The target is ATP synthase subunit delta from a Poribacteria bacterium.

Target sequence: MRQIYMRYIKVARRYGKALLSAAIEQKVLSEVREDTRKILNLIKTSQEFNDFITNPIIQPQFKQEIFQQILGDIVHPLILNFLYLLAQRQRERLLEMIIQEFLREANEYAGIMIAHVTSVVPLTNEQETQLSQRLSAYSGKQIQLEREINEQIKGGFIIRLGDTIFDGSVATQLERLRKSLTMGLSKSPHL

Starting binder: SKKEKEKKRKQLKKKMKKALKKIVKLLKKLDKSGGEPSKEEKKILDQLFKKFFKVYREYAKTLQ

Predicted complex (target, then binder):
């Protein structure tokens, strides 16, 4: 039954909106967005850290102390205080879901669109800059790249931007995208 | 027994603090470099957390 999952999403969305509102009010949204991404990466990188977060037997005060020691020098105090609140309310098990809901809403607020780039080898900084600029021109939004390495693709890049997929050579696909944008409209992503 | 448990708690807190310093040092280094951690760095981080939580589980026994 999906009613329990939908309840968790509603709780996570409420905390995500609270974090967003606080970050906007304190004028630290950019810092908080980056810090929540750091925490999300830590959860995904370390199984032991993820198990710590999700273990309900660990005392809230101890979780708060560990958050302070692990994260206190690398995240904004607003994030740290938010983690303390979650531990006090025993909502820290929802932390990953809360961050995902926060990032979704924060990106929309900031006019940011995520471009998922899959490549055989890492892009150079120049390639990333050019890609971001062209995708920004196409979408009318600020682009943030999320990279993935997949050696199974055949020497090109796959770019996912919203519902649109650009498959094949990055240079060829970006040139086709550039040409389609000289019309001033983007009514169909099948260009 | 009560005094003995308190001595054990203090000893385990010291061990946890020492292990935690290593974790913090590694996380600060990874944050400065900005990139995704290497496979080796991920393994080291997971091993450091494993060691820390092993000591924590011993500490938690002294609270019951």
């Amino acid at each position: 039954m999906r009613q329990i999952y939908m309840r968790y999403i509603k709780v996570a969305r409420r905390y995500g909106k609270a974090l967003l509102s606080a970050a906007i009010e304190q004028k630290v949204l950019s810092e908080v967005r980056e810090d929540t991404r750091k925490i999300l990466n830590l959860i995904k990188t370390s199984q032991e850290f993820n198990d710590f977060i999700t273990n309900p037997i660990i005392q809230p005060q101890f979780k708060q102390e560990i958050f302070q020691q692990i994260l206190g020098d690398i995240v904004h105090p607003l994030i740290l205080n938010f983690l303390y609140l979650l531990a006090q309310r025993q909502r820290e098990r929802l932390l990953e879901m809360i961050i995902q809901e926060f990032l979704r809403e924060a990106n929309e607020y900031a006019g940011i669109m995520i471009a998922h780039v899959t490549s055989v080898v890492p892009l150079t900084n120049e390639q990333e800059t050019q890609l971001s600029q062209r995708l920004s021109a196409y979408s009318g939004k600020q682009i943030q790249l999320e990279r993935e390495i997949n050696e199974q693709i055949k020497g090109g890049f796959i770019i996912r931007l919203g519902d649109t997929i650009f498959d094949g050579s990055v240079a060829t696909q970006l040139e086709r995208l550039r040409k389609s944008l000289t019309m001033g409209l983007s009514k169909s992503p099948h260009l | 027994s009560k005094k003995e448990k308190e001595k054990k708690r203090k000893q385990l807190k010291k061990k946890m603090k020492k292990a935690l310093k290593k974790i913090v040092k590694l996380l600060k280094k990874l944050d400065k470099s900005g990139g995704e951690p290497s496979k080796e760095e991920k393994k080291i981080l997971d091993q450091l957390f494993k060691k820390f939580f092993k000591v924590y589980r011993e500490y938690a026994k002294t609270l019951q």

Every structure and outcome here is a computational prediction, and none has been tested in the laboratory.

## L45E and F49M

What do L45E and F49M do in the binder's second helix?

They lower predicted affinity, so the starting sequence remains the working design. One puts a charge in place of a hydrophobic side chain and the other removes an aromatic ring. Neither binder can be placed reliably on the target, so contacts offer no explanation.

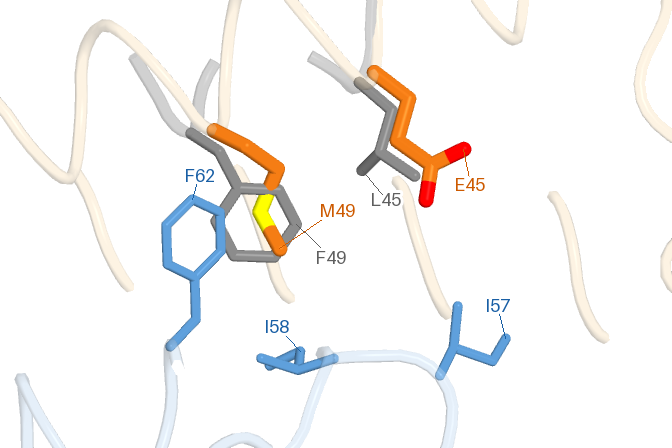
F49M and L45E near target Ile57, Ile58 and Phe62, with the old binder laid onto the new pose, old side chains gray, new ones orange and target residues blue. Only one of the repeated predictions is pictured each time, with dashes for its possible hydrogen bonds; only those that persist from model to model count as bonds in the text.

## Replacements in both helices

How does a mutant combining L20S, K28M, F49N and F52W fare?

It underperforms in silico and is dropped. Binder positions 20 and 49 turn polar, 28 loses its charge and 52 gains a larger ring. The binding mode is still uncertain, as is the cause.

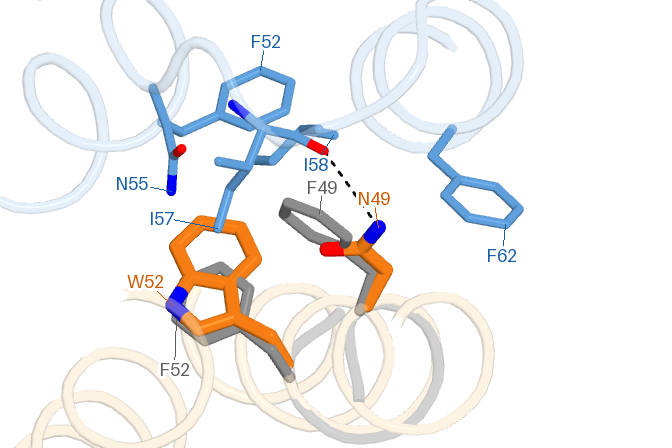
F49N and F52W near target Phe52, Asn55, Ile57, Ile58 and Phe62, with the old binder overlaid on the new pose.

## Arginine at 53

What about F53R alone, in the second helix?

This replacement is expected to hurt and is not kept. A flexible, positive side chain takes the place of an aromatic one, but neither version has a dependable pose to interpret.

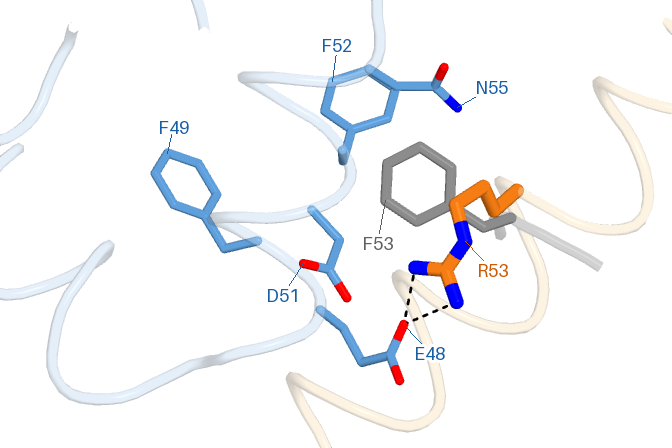
F53R beside target Glu48, Phe49, Asp51, Phe52 and Asn55.

## Tryptophan at 31

What happens with D31W, late in the first helix?

Predicted affinity is far higher, and this mutant becomes the working design. With Asp31 the binder has no well-defined placement. Now Trp31 lies against target Lys38, Ile39, Leu71, Ile74 and Val75, and its backbone hydrogen-bonds to that lysine. The broad indole ring probably anchors the binder on a largely hydrophobic patch that a small, charged aspartate suits poorly.

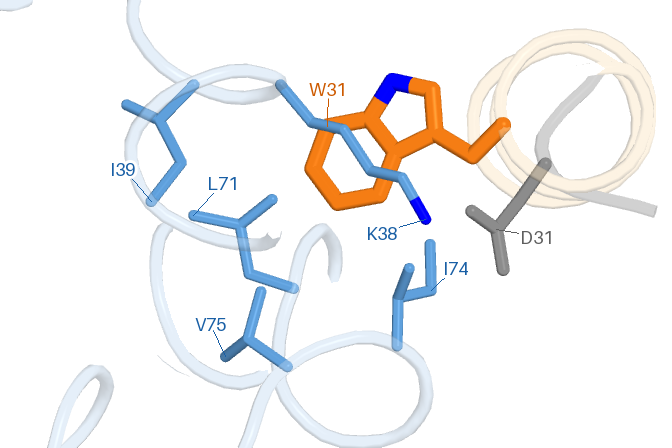
D31W among target Lys38, Ile39, Leu71, Ile74 and Val75.

## In and around the loop

What follows from W31D, E36Y, K42L and F49M together?

The mutant is predicted to bind far worse and is discarded. In the working design, Glu36 grazes target Asn41, Lys42 rests on target Thr45, and Phe49 meets target Leu42, Ser46, Glu48, Phe49 and Ile70. The mutant has no reliable pose. Losing binder Trp31 is the likeliest cause, given its effect alone, though the other replacements may contribute.

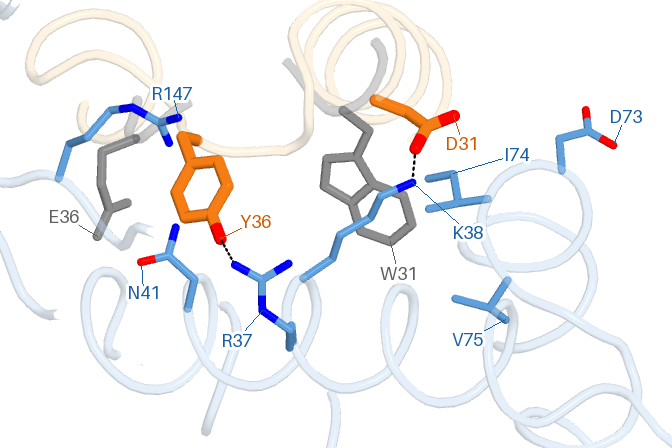
W31D and E36Y with target Arg37, Lys38, Asn41, Asp73, Ile74, Val75 and Arg147.

## Positions 27, 46, 50 and 52

How do L27V, D46N, K50R and F52L affect the complex?

They are predicted to stabilize it, and all are carried forward. Binder Asn46 keeps the aspartate's hydrogen bonds to target Ser46 and the backbone of target Gln47 and Glu48, without holding a negative charge near that glutamate. Relief of this repulsion is a plausible explanation, though it is not isolated.

Binder Arg50 lies against target Glu48 as the lysine did. Position 27 shifts from target Leu42 to Ile70, while Leu52 only brushes target Ile66, where phenylalanine met both Phe62 and Ile66.

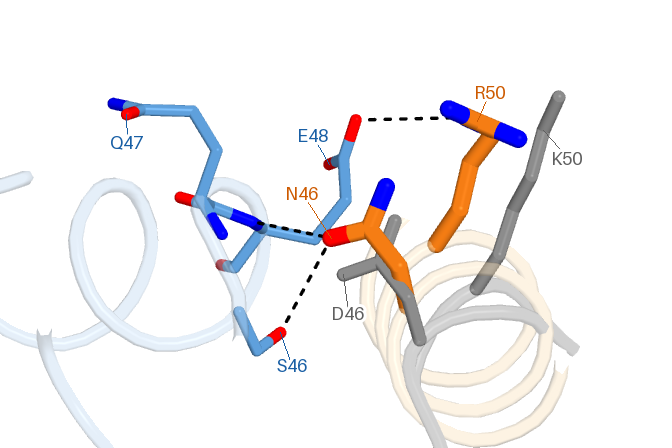
D46N and K50R beside target Ser46, Gln47 and Glu48.

## Glutamine at 46

Does N46Q, which lengthens a second-helix side chain by one carbon, matter?

Yes, predicted affinity is much lower, and Asn46 stays. Glutamine touches and hydrogen-bonds to target Glu48, but loses the bonds to target Ser46 and the neighboring backbone. This target loop seems to need a polar group held at the shorter reach of asparagine or aspartate.

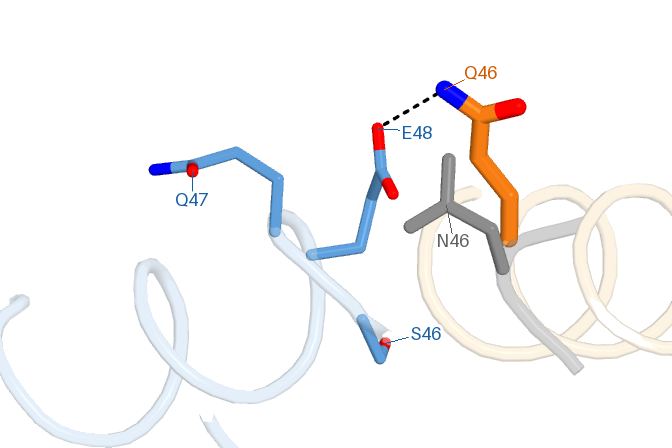
N46Q beside target Ser46, Gln47 and Glu48.

## L20M and P37I

What comes of pairing L20M in the first helix with P37I in the loop?

Predicted binding is about the same, and neither is kept. Met20 covers target Ile66, Gln69 and Ile70 just as leucine does, suggesting that either hydrophobic chain fits. Ile37 gives up proline's faint contact with target Asn41 and Thr45, while binder Leu30 comes to rest on target Leu42.

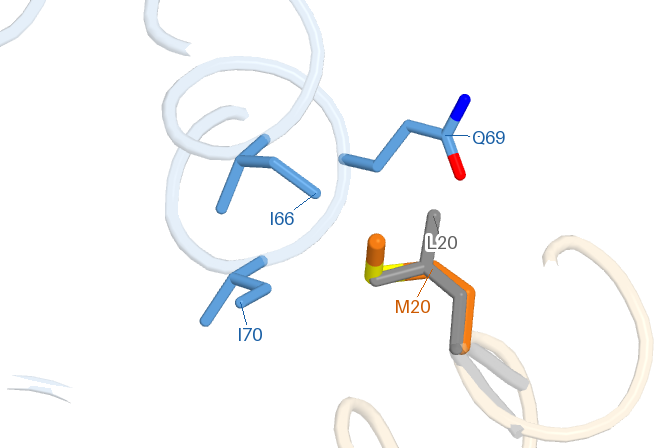
L20M against target Ile66, Gln69 and Ile70.

## An alanine and two arginines

How does the binder respond to V24A, E36R and F53R?

This mutant outperforms in silico and becomes the working design. In the binder's loop, Glu36 only grazed target Asn41, whereas Arg36 lies against it, hydrogen-bonds to it and forms a salt bridge with target Glu146. Arg53 retains contact with target Phe52 and pairs with target Glu48. Ala24 touches target Ile70 more lightly than valine did.

The new charge pairs may account for the gain, but F53R alone underperformed in the starting binder, so its effect may depend on context or be outweighed here.

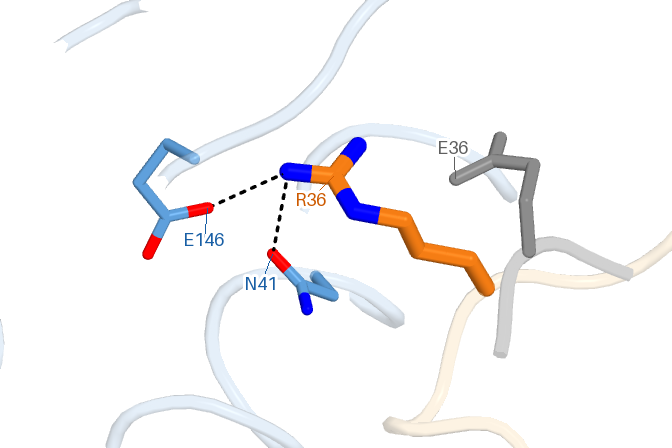
E36R with target Asn41 and Glu146, the old binder superimposed on the new pose.

## K21R and A60M

Do K21R and A60M, one in each helix, shift the prediction?

Predicted affinity barely moves, so neither is adopted. Binder position 21 makes no lasting target contact as lysine or arginine. Met60 reaches target Gln59, which alanine does not, without evident benefit.

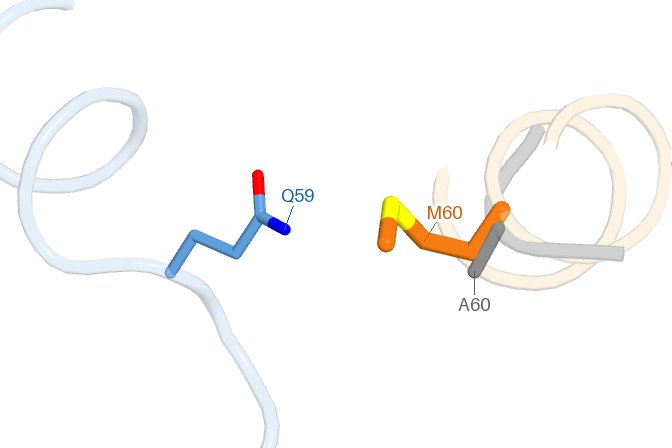
A60M beside target Gln59.

## Near the chain ends

What is the effect of K3E, R57Q and K61A?

The mutant performs about equally in silico and is set aside. All three remove positive charge from helix positions that do not steadily engage the target before or after. Binder Leu45 also gains contact with target Ser46, to no clear effect.

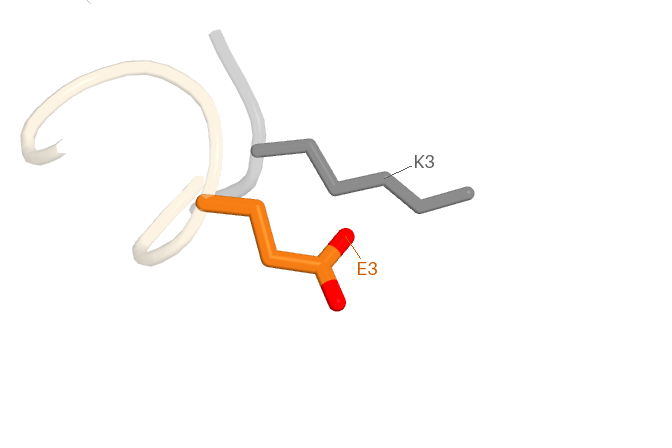
K3E, with no target residue close enough to draw.

## Methionine at 60

What does A60M do by itself?

It leaves predicted binding essentially unchanged, and Ala60 stays. The longer side chain again reaches target Gln59, but leaning on a polar loop residue may bury too little hydrophobic surface to count.

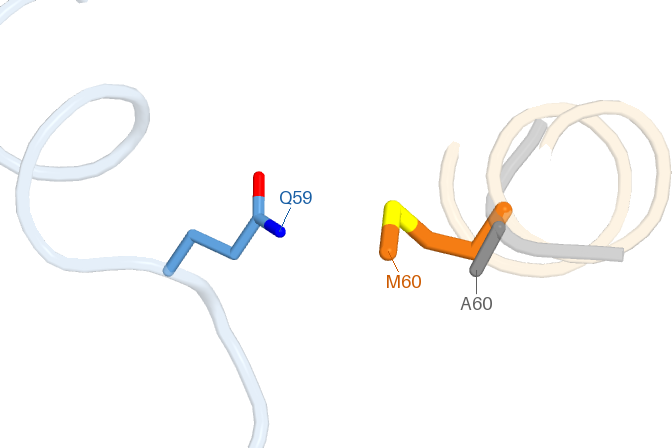
A60M next to target Gln59.

## L30F and R53L

Where do L30F and R53L lead?

The pair is predicted to bind better, and both enter the working design. On the first helix, Phe30 reaches target Leu42, where leucine had no steady contact. On the second, Leu53 stays against target Phe52 but gives up arginine's salt bridge to target Glu48. Binder Asn46 also loses its bond to that glutamate's backbone. Hydrophobic packing seems to outweigh these polar losses, though neither replacement can be credited separately.

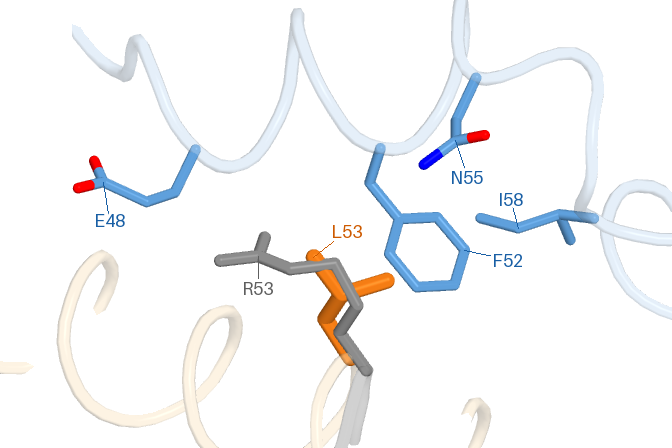
R53L among target Glu48, Phe52, Asn55 and Ile58.

## Leucine at 17

Does K17L in the first helix make a difference?

It is expected neither to help nor to hurt, and is not retained. Lys17 has no persistent target contact, and leucine only skims target Glu65 and Gln69, polar residues that probably offer it little.

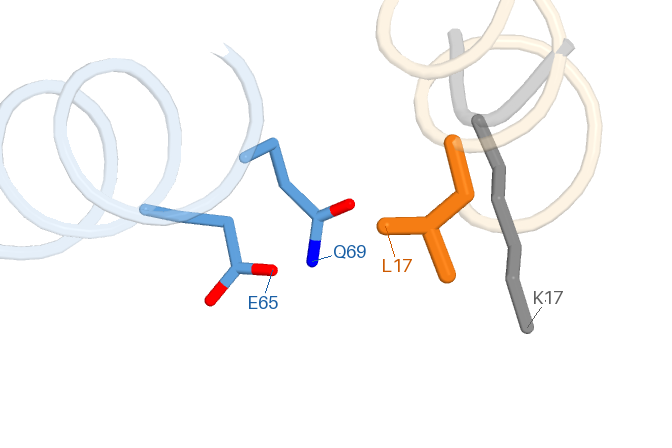
K17L near target Glu65 and Gln69.

## Positions 36, 43 and 61

How do R36T, K43E and K61A compare with the working design?

Predicted affinity is similar, so nothing is carried forward. Thr36 preserves a hydrogen bond to target Asn41 but loses the salt bridge to target Glu146, while binder positions 43 and 61 stay off the interface. That bridge may be dispensable, or offset as binder Lys28 pairs with target Asp73 and binder Leu53 meets target Ile58.

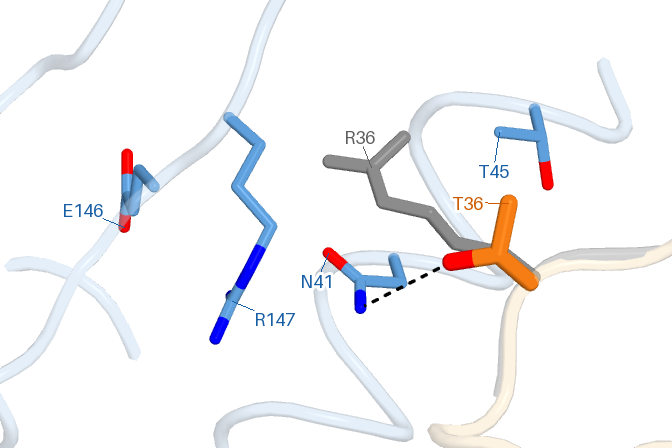
R36T with target Asn41, Thr45, Glu146 and Arg147.

## Two methionines and a histidine

What happens when A24M, N46H and L52M arrive together?

They are predicted to destabilize the complex greatly and are rejected. Met24 sits more fully on target Gln69 and Ile70 than alanine does, and Met52 keeps leucine's contact with target Phe52. His46 still hydrogen-bonds to target Glu48 but no longer to Ser46. N46Q lost the same bond, making it the leading suspect, although the methionines are not ruled out.

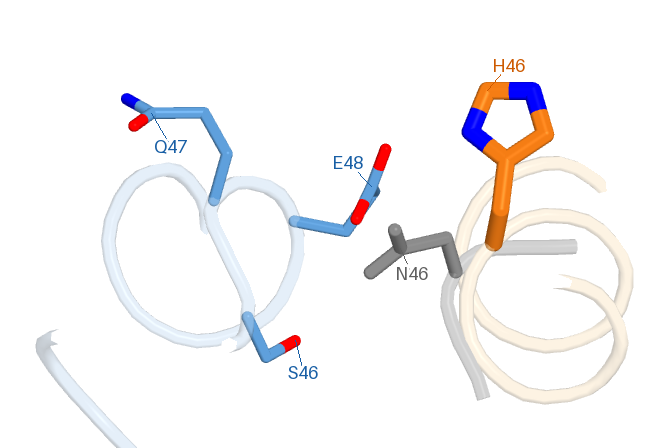
N46H beside target Ser46, Gln47 and Glu48.

## Positions 34, 37 and 50

What about G34D and P37L in the loop, with R50N in the second helix?

The mutant is predicted to bind about as well and is not adopted. Asp34 trades glycine's backbone bond to target Asn41 for a salt bridge with target Arg37, but sits near the like charge of target Glu34. Leu37 loses proline's contact with target Thr45, and Asn50 loses arginine's salt bridge to target Glu48. Binder Arg36 also leaves target Asn41, while binder Val27 and Phe30 gain packing. Gains and losses may cancel.

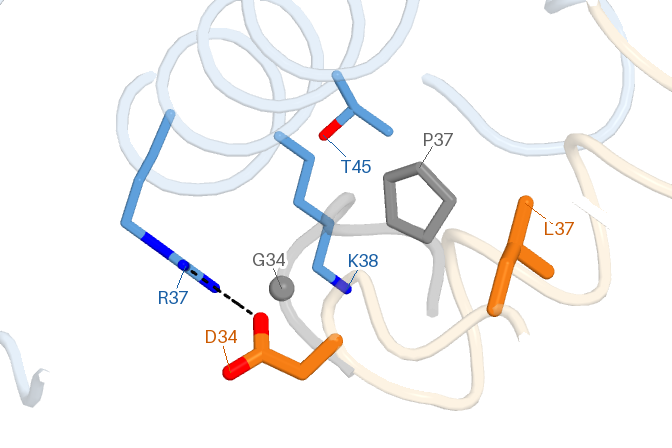
G34D and P37L near target Arg37, Lys38 and Thr45.

## Position 60 revisited

Does A60M behave differently now that the binder carries Phe30 and Leu53?

No, predicted affinity holds level, and alanine remains. Methionine adds the same contact with target Gln59, which again appears to contribute little.

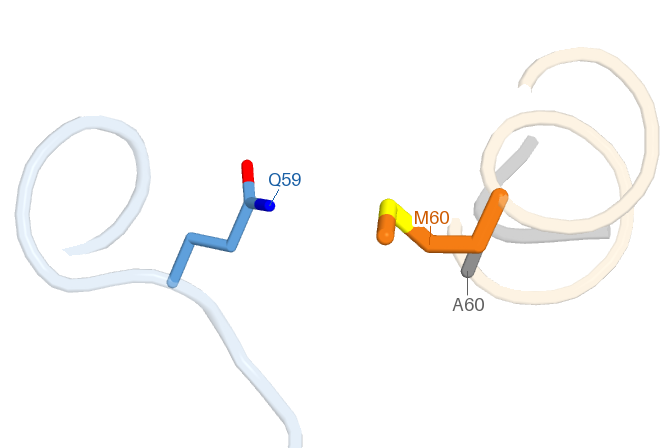
A60M alongside target Gln59.

## What the target favors

Which design comes out best, and what does this target want from a binder?

The best is the working design reached with L30F and R53L, which is predicted to bind far better than the start. Relative to the starting sequence, it carries V24A, L27V, L30F, D31W, E36R, D46N, K50R, F52L and F53L.

Final binder: SKKEKEKKRKQLKKKMKKALKKIAKLVKKFWKSGGRPSKEEKKILNQLFRKLLKVYREYAKTLQ

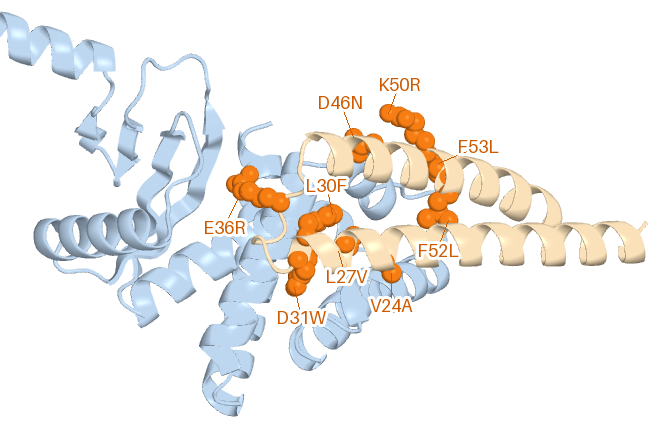
The final complex, with the target pale blue, the binder pale orange and side chains that differ from the start shown as orange spheres.

The predictions most clearly favor tryptophan at binder position 31, against target Ile39, Leu71, Ile74 and Val75, and a short polar side chain at 46, such as asparagine, that hydrogen-bonds to target Ser46.

Around these they favor a hydrophobic face, though its individual contributions are less certain. On the binder's first helix, Met16 meets target Phe62, Phe30 meets target Leu42, and Leu20, Ile23 and Val27 gather on target Ile70. On the second, Phe49, Leu52 and Leu53 contact target Phe52, and Tyr56 lies on target Ile58 and Phe62. Binder Arg36 and Arg50 pair with target Glu146 and Glu48 respectively, but mutants lacking either bridge perform comparably in silico.

The predictions argue against aspartate at 31, and against glutamine and probably histidine at 46. Every mutant that replaces binder Phe49 also underperforms, although always alongside other changes. Little gain is expected from peripheral contacts at 17 or 60, or from altering charges away from the interface.